How does a small protein hold on to a surface that is greasy in one place and highly charged in the next? Our site on FabG, a 3-oxoacyl-[acyl-carrier-protein] reductase from Betaproteobacteria, poses that problem. It offers a strand with backbone groups available for pairing, hydrophobic side chains beside it, and a helix rich in arginine.

Here is the target: MVFCAADYRPQTCLDLYAEETRRLLDTNLLGVYHGLEVVLPTLARQGRGGVALVASVAGYAGLPGAVVYGPGKAALINLAEILYTELRPRGVAVYLINPGFVATPLTAKNHFAMPALLTPRQAARHIMRGLERGAFEIHFPLRFTVWLKLLRLLPYRLRLPLLARLARP

And here is our starting design, an 87-residue minibinder: HGSRLRARVEIRTPAGTFRGTFTGEARDVRRRAREFVIDTLRDVTDDVARARARGERKLAIVHIVIDFENLDDGSREEIERVIIISY

Predicted complex (target, then binder):
Amino acid sequence: MVFCAADYRPQTCLDLYAEETRRLLDTNLLGVYHGLEVVLPTLARQGRGGVALVASVAGYAGLPGAVVYGPGKAALINLAEILYTELRPRGVAVYLINPGFVATPLTAKNHFAMPALLTPRQAARHIMRGLERGAFEIHFPLRFTVWLKLLRLLPYRLRLPLLARLARP
Amino acid sequence: HGSRLRARVEIRTPAGTFRGTFTGEARDVRRRAREFVIDTLRDVTDDVARARARGERKLAIVHIVIDFENLDDGSREEIERVIIISY
């Protein structure tokens, strides 16, 4: 998988450092803009094809320990929606890929419980199936992503305590 | 006999460009093209995960083009997808 939040050292709001924050956002967010700058003119001129952005379930809601990563991925979720509205009239498909956690040799060594862990091949199959199906959002594994999406339906009074507990145990 | 297709698949990744050509019965050709894409995406996913574990922050652009030609009537279908991954 492109990334795994449990695979990274958690970063709390008391661990914010300007230079590190800038580097993370340069890579995770501005890098995507640079990629779009390269590919969108051709796709828009052709009036066909599609572009997919890979964000994360960490962008669905404010999860503790993801103080820079989460907002960056949430920004990508919003950006994909904008691209959809602007590019669809031009004949260009837009997809948002929101993966959960993917197993790698490094994630297998973690002591943390990693809900809904996927192999790289499982992640690849989900992505391909979603691109074939043509739905805007490709999210997996469904049992985990649907649960987080349901939490988004709750008012903040209920949602925030549950989010705080989800990240701890 | 069933429809005959030729599929030309080109996938550009940070690790290089991967190409495959499949000819035969339509269902088999579509299946083989699909598996070729899945195998390449698996490799990209592995590479990204390992780079991230090493603390590398990179952009990966995966550009998939599949050109199907129906050998019975000469019609063509092209599928093009660009996947942008920041890690």

Every structure and every effect of a substitution comes from computational prediction, with nothing measured. The binder pairs its fourth strand with the target's strand and lays its first helix against the arginine-rich helix. We compare each variant with the parent, meaning the best design so far.

## Variant 1: E80A

We begin on the binder's fourth strand with E80A. The glutamate touches target L43, hydrogen-bonds to Q46 and pairs its backbone with G50. Predicted affinity decreases sharply, and no reliable binding arrangement emerges. Alanine can still make backbone bonds, so the missing side chain probably matters.

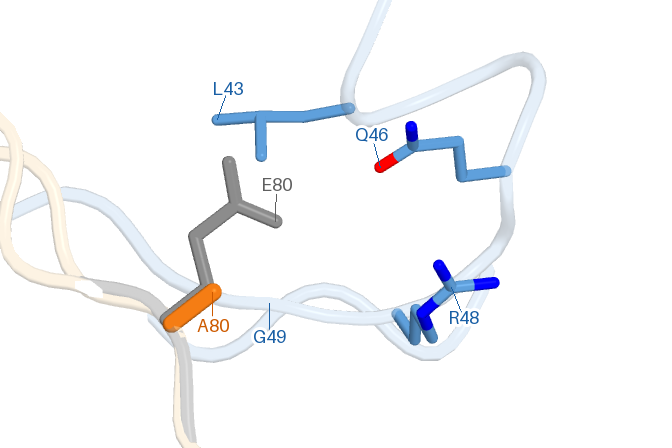
E80A beside target L43 and Q46, with the old side chain in gray, the new one in orange and target residues in blue. The close-ups each come from a single predicted structure, whose polar contacts are dashed; only those that persist from model to model count as bonds in the text.

## Variant 2: E80D

E80D keeps the charge and shortens the side chain that reaches target L43 and Q46. The result is a large decrease in predicted affinity. Backbone pairing with target G50 survives, but both side-chain contacts disappear, as does the salt bridge from binder E35 to target R125. Charge without reach appears insufficient.

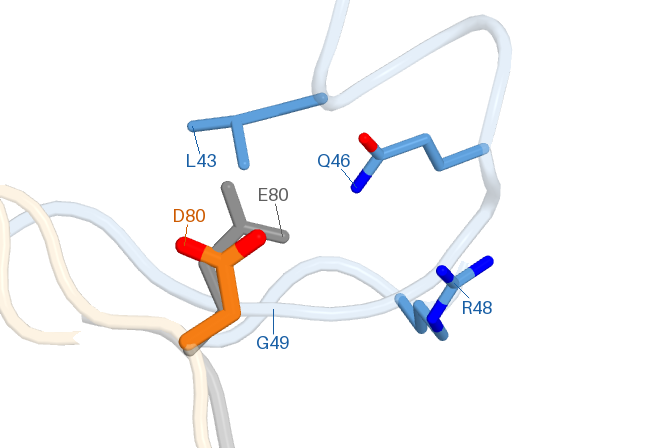
E80D near target L43, Q46 and R48.

## Variant 3: E80L

With E80L, we offer a hydrocarbon where glutamate meets target L43 and Q46. Predicted affinity again decreases steeply, and the binder's placement becomes uncertain. Leucine might suit L43, but its side chain cannot hydrogen-bond to Q46, which may be part of the cost.

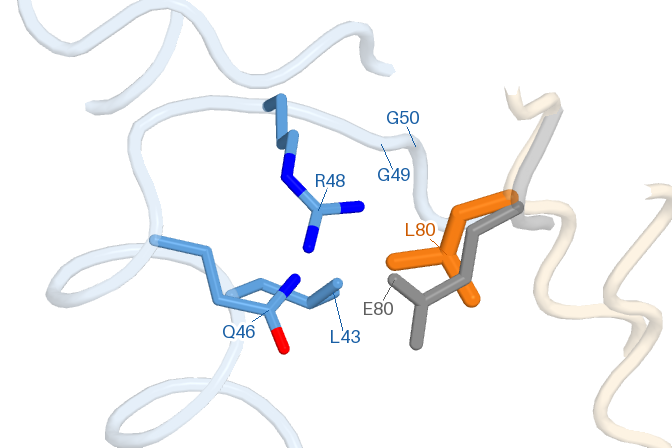
E80L laid onto the parent's pose, near target L43, Q46 and G50.

## Variant 4: R52G

Now to the first helix, where R52G removes an arginine that hydrogen-bonds to target Y69. Predicted affinity decreases greatly, leaving no trustworthy complex to inspect. Glycine gives up that bond and also tends to destabilize helices, so either effect could contribute.

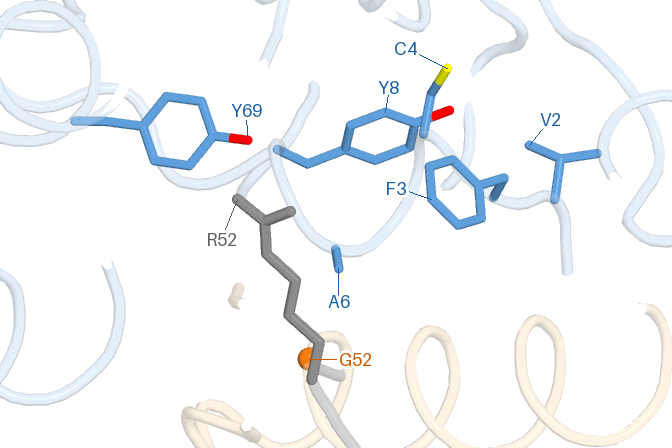
R52G with target A6, Y8 and Y69.

## Variant 5: R34M

R34M replaces an arginine in mixed company: it rests against target M128 and forms a salt bridge with E132, yet lies near the positive R125 and R129. We see a steep decrease in predicted affinity, with no dependable docking. The salt bridge plausibly outweighs the nearby repulsion.

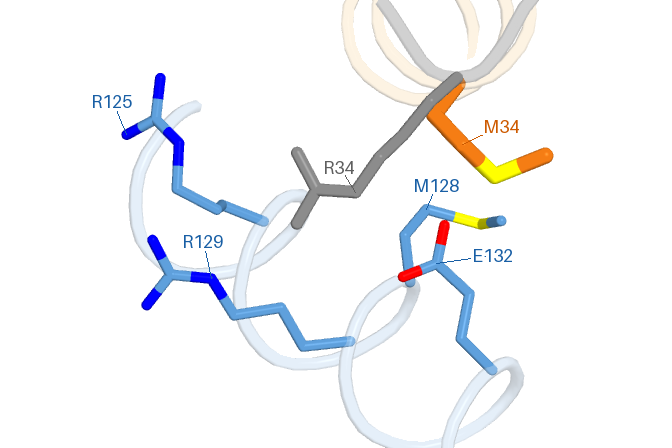
R34M among target R125, M128, R129 and E132.

## Variant 6: R81S

Back on the pairing strand, R81S shortens a residue that lies against target G50 and Y95 and hydrogen-bonds to that tyrosine. Predicted affinity decreases by a wide margin. The binding geometry is unresolved, but serine is probably too short to replace those contacts.

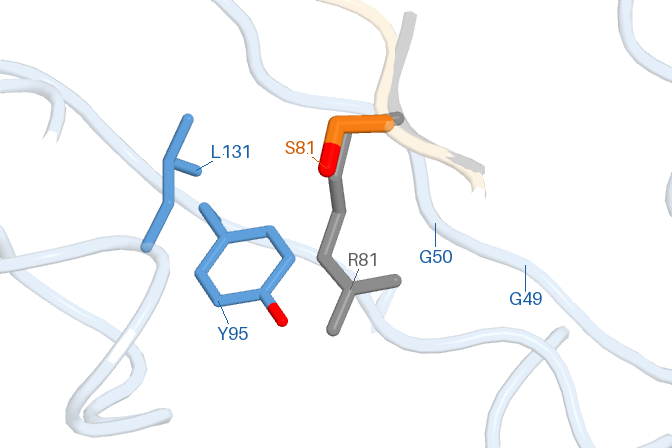
R81S superimposed on the parent's pose, beside target G50 and Y95.

## Variant 7: E80H

E80H puts a ring capable of hydrogen bonding where glutamate contacts target L43 and Q46. A large decrease in predicted affinity follows, without a convincing bound structure. Taken together, the substitutions here suggest that glutamate's combination of length and acidic tip is hard to imitate.

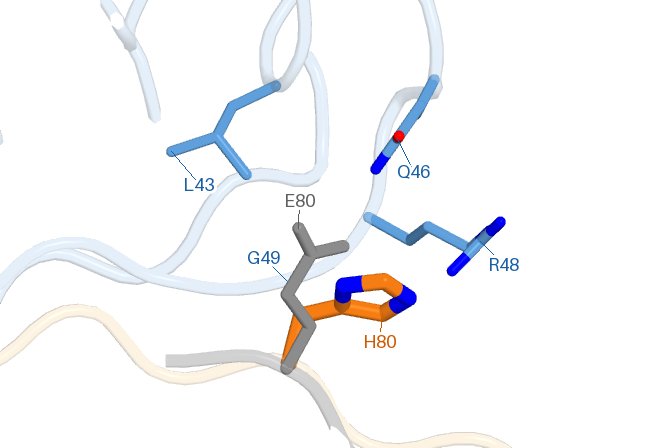
E80H placed on the parent's pose, near target L43 and Q46.

## Variant 8: I84F

I84F enlarges a strand residue nestled among target V32, G35, L36, V51 and L53, its backbone paired with A52 and V54. Predicted affinity increases, and this variant becomes the parent.

Phenylalanine keeps the same neighbors and backbone bonds, so it may simply fill the hydrophobic pocket more fully. Elsewhere, binder T45 gains a hydrogen bond to the backbone of target P120, while binder S86 loses contact with target N28.

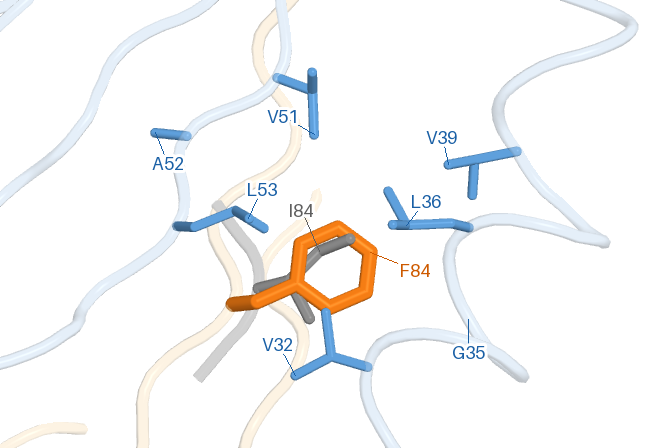
I84F among target V32, G35, L36, V51 and L53.

## Variant 9: L41N

On the helix, L41N swaps a leucine touching target A124 for a polar residue of similar size. Predicted affinity decreases heavily, and the binder cannot be placed with confidence. A likely reason is the cost of taking an amide out of water to face a nonpolar surface.

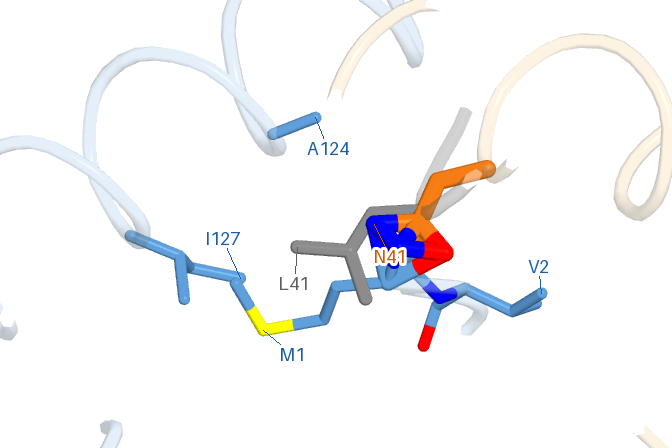
L41N near target A124 and I127.

## Variant 10: F84M

F84M substitutes a flexible chain for the ring that contacts target V32, G35, L36, V51 and L53. The decrease in predicted affinity is large. Methionine retains the backbone pairing and the pocket's helical wall, but loses target V51 and L53 on the strand. Isoleucine and phenylalanine both span these surfaces, suggesting that shape matters alongside hydrophobicity.

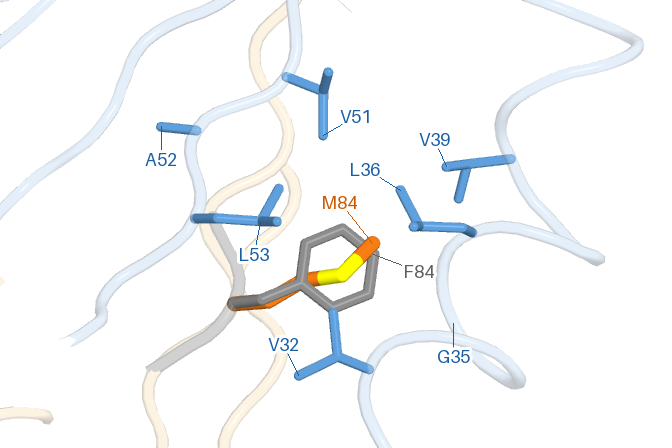
F84M with target V32, L36, V51 and L53.

## Variant 11: I61M

I61M changes a residue on the binder's third strand that only grazes target G35. Predicted affinity decreases sharply, and no credible complex results. So slight a contact does not explain this, though the branched isoleucine may support the binder's own sheet.

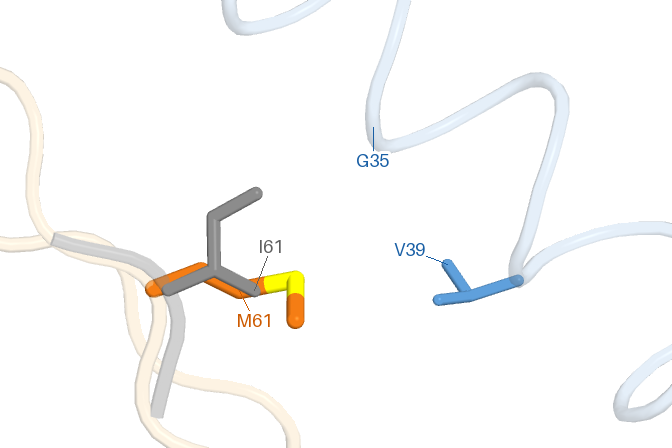
I61M overlaid on the parent's pose, near target G35 and V39.

## Variant 12: S86V

Near the end of the pairing strand, S86V replaces a serine that hydrogen-bonds to target K73 through both backbone and side chain. Here predicted affinity decreases greatly, and the binding mode is unclear. Valine lacks the hydroxyl and adds nonpolar bulk, probably a poor match for lysine's charged tip.

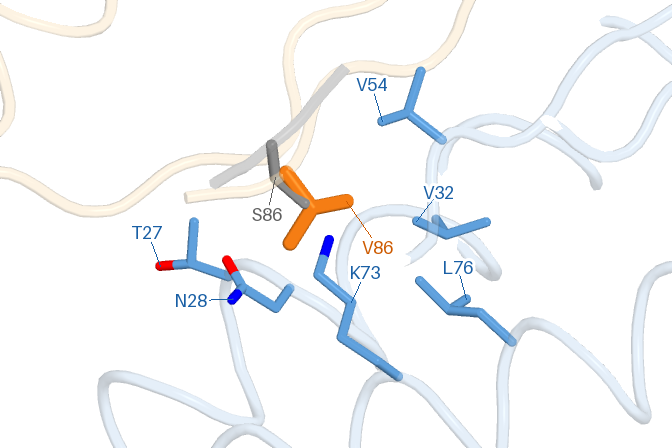
S86V laid onto the parent's pose, near target N28 and K73.

## Variant 13: R42A

R42A trims a helix arginine that leans on target P120 and R121, its charge close to that of R121. Predicted affinity increases strongly, and we carry R42A forward with I84F.

Alanine still touches target R121, although the hydrogen bond from binder T45 to target P120 is lost. Relief of repulsion is the likely benefit. Compare binder R34, which also faces positive charges but has a salt bridge to compensate.

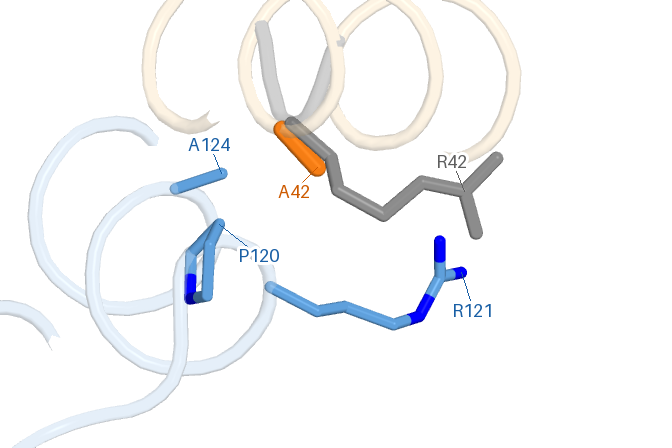
R42A beside target P120, R121 and A124.

## Variant 14: R57P

In a binder loop, R57P replaces an arginine resting on target L24 and T27. This brings an increase in predicted affinity, so the parent takes on R57P too. Proline keeps both contacts and adds target R23. It may help by stiffening the loop, by removing a positive charge near R23, or both.

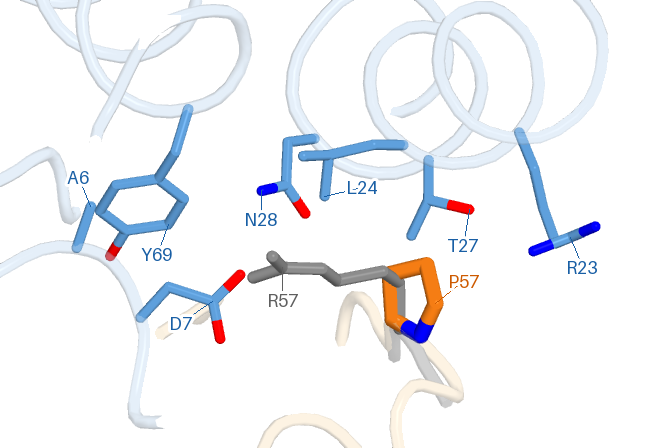
R57P with target R23, L24 and T27.

## Variant 15: A42I

A42I adds uncharged bulk where alanine touches target R121. Predicted affinity decreases. Isoleucine reaches target A124 as well, and some contacts appear elsewhere, but binder E35 and D39 lose their salt bridges to R121, and binder Y87 leaves target V54. Alanine may suit this position because it neither repels R121 nor disturbs its pairing.

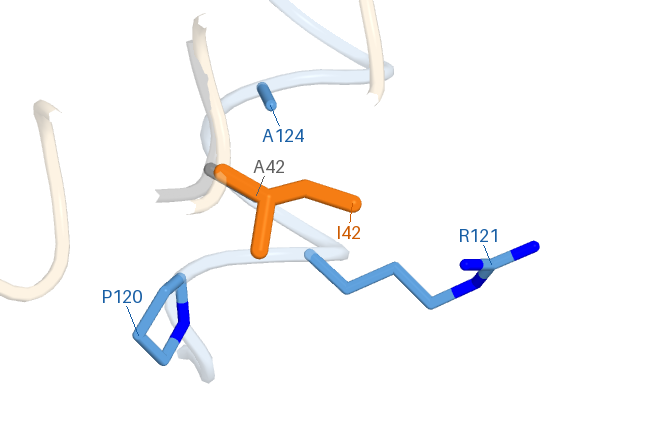
A42I near target P120, R121 and A124.

## Variant 16: I38W

I38W introduces a large ring where the binder's helix meets target R121, R125 and M128. We get a decrease in predicted affinity. Tryptophan adds contact with target A124 and a hydrogen bond to the backbone of R121, but gives up M128. Binder L41 shifts from target A124 to M128, and binder E35 loses its salt bridge to R121. The rearrangement seems to cost more than the new contacts return.

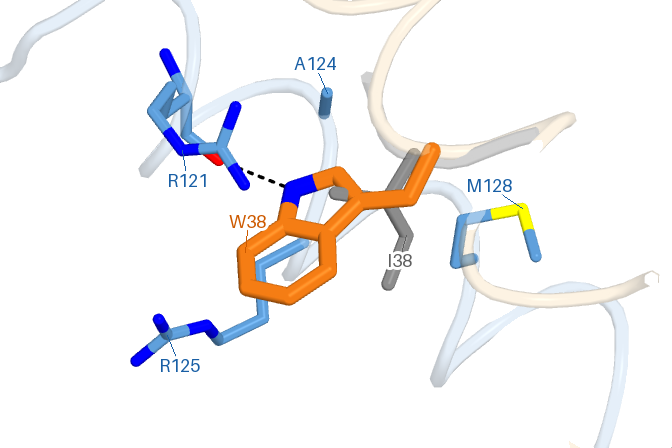
I38W among target R121, A124, R125 and M128.

## The resulting design

The best design overall carries R42A/R57P/I84F, with a large increase in predicted affinity over the start.

Its sequence is: HGSRLRARVEIRTPAGTFRGTFTGEARDVRRRAREFVIDTLADVTDDVARARARGEPKLAIVHIVIDFENLDDGSREEIERVIFISY

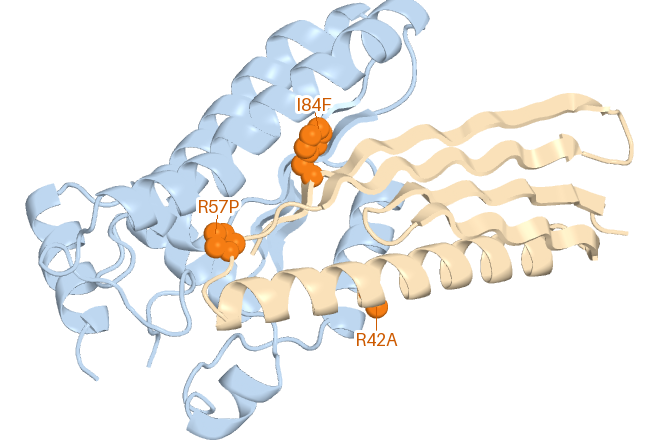
The whole final complex, with the target in pale blue, the binder in pale orange and the side chains of R42A/R57P/I84F as orange spheres.

So what does this target want? The predictions favor a binder strand that pairs through positions 80, 82 and 84, with a hydrophobic residue at 84 spanning the pocket, phenylalanine being the best tried. Around it, they favor particular polar residues: glutamate at 80, arginine at 81 and serine at 86.

On the binder's helix, they favor arginines at 34 and 52, medium-sized hydrophobic residues at 38 and 41, and a small neutral residue at 42, with E35 and D39 free to pair with target R121. Proline is preferred at loop position 57, and isoleucine at 61.

They argue against shortening or removing the polar side chains that have partners, and against putting an amide at 41. Beside target R121, they disfavor both uncompensated positive charge and extra bulk that comes at the expense of salt bridges.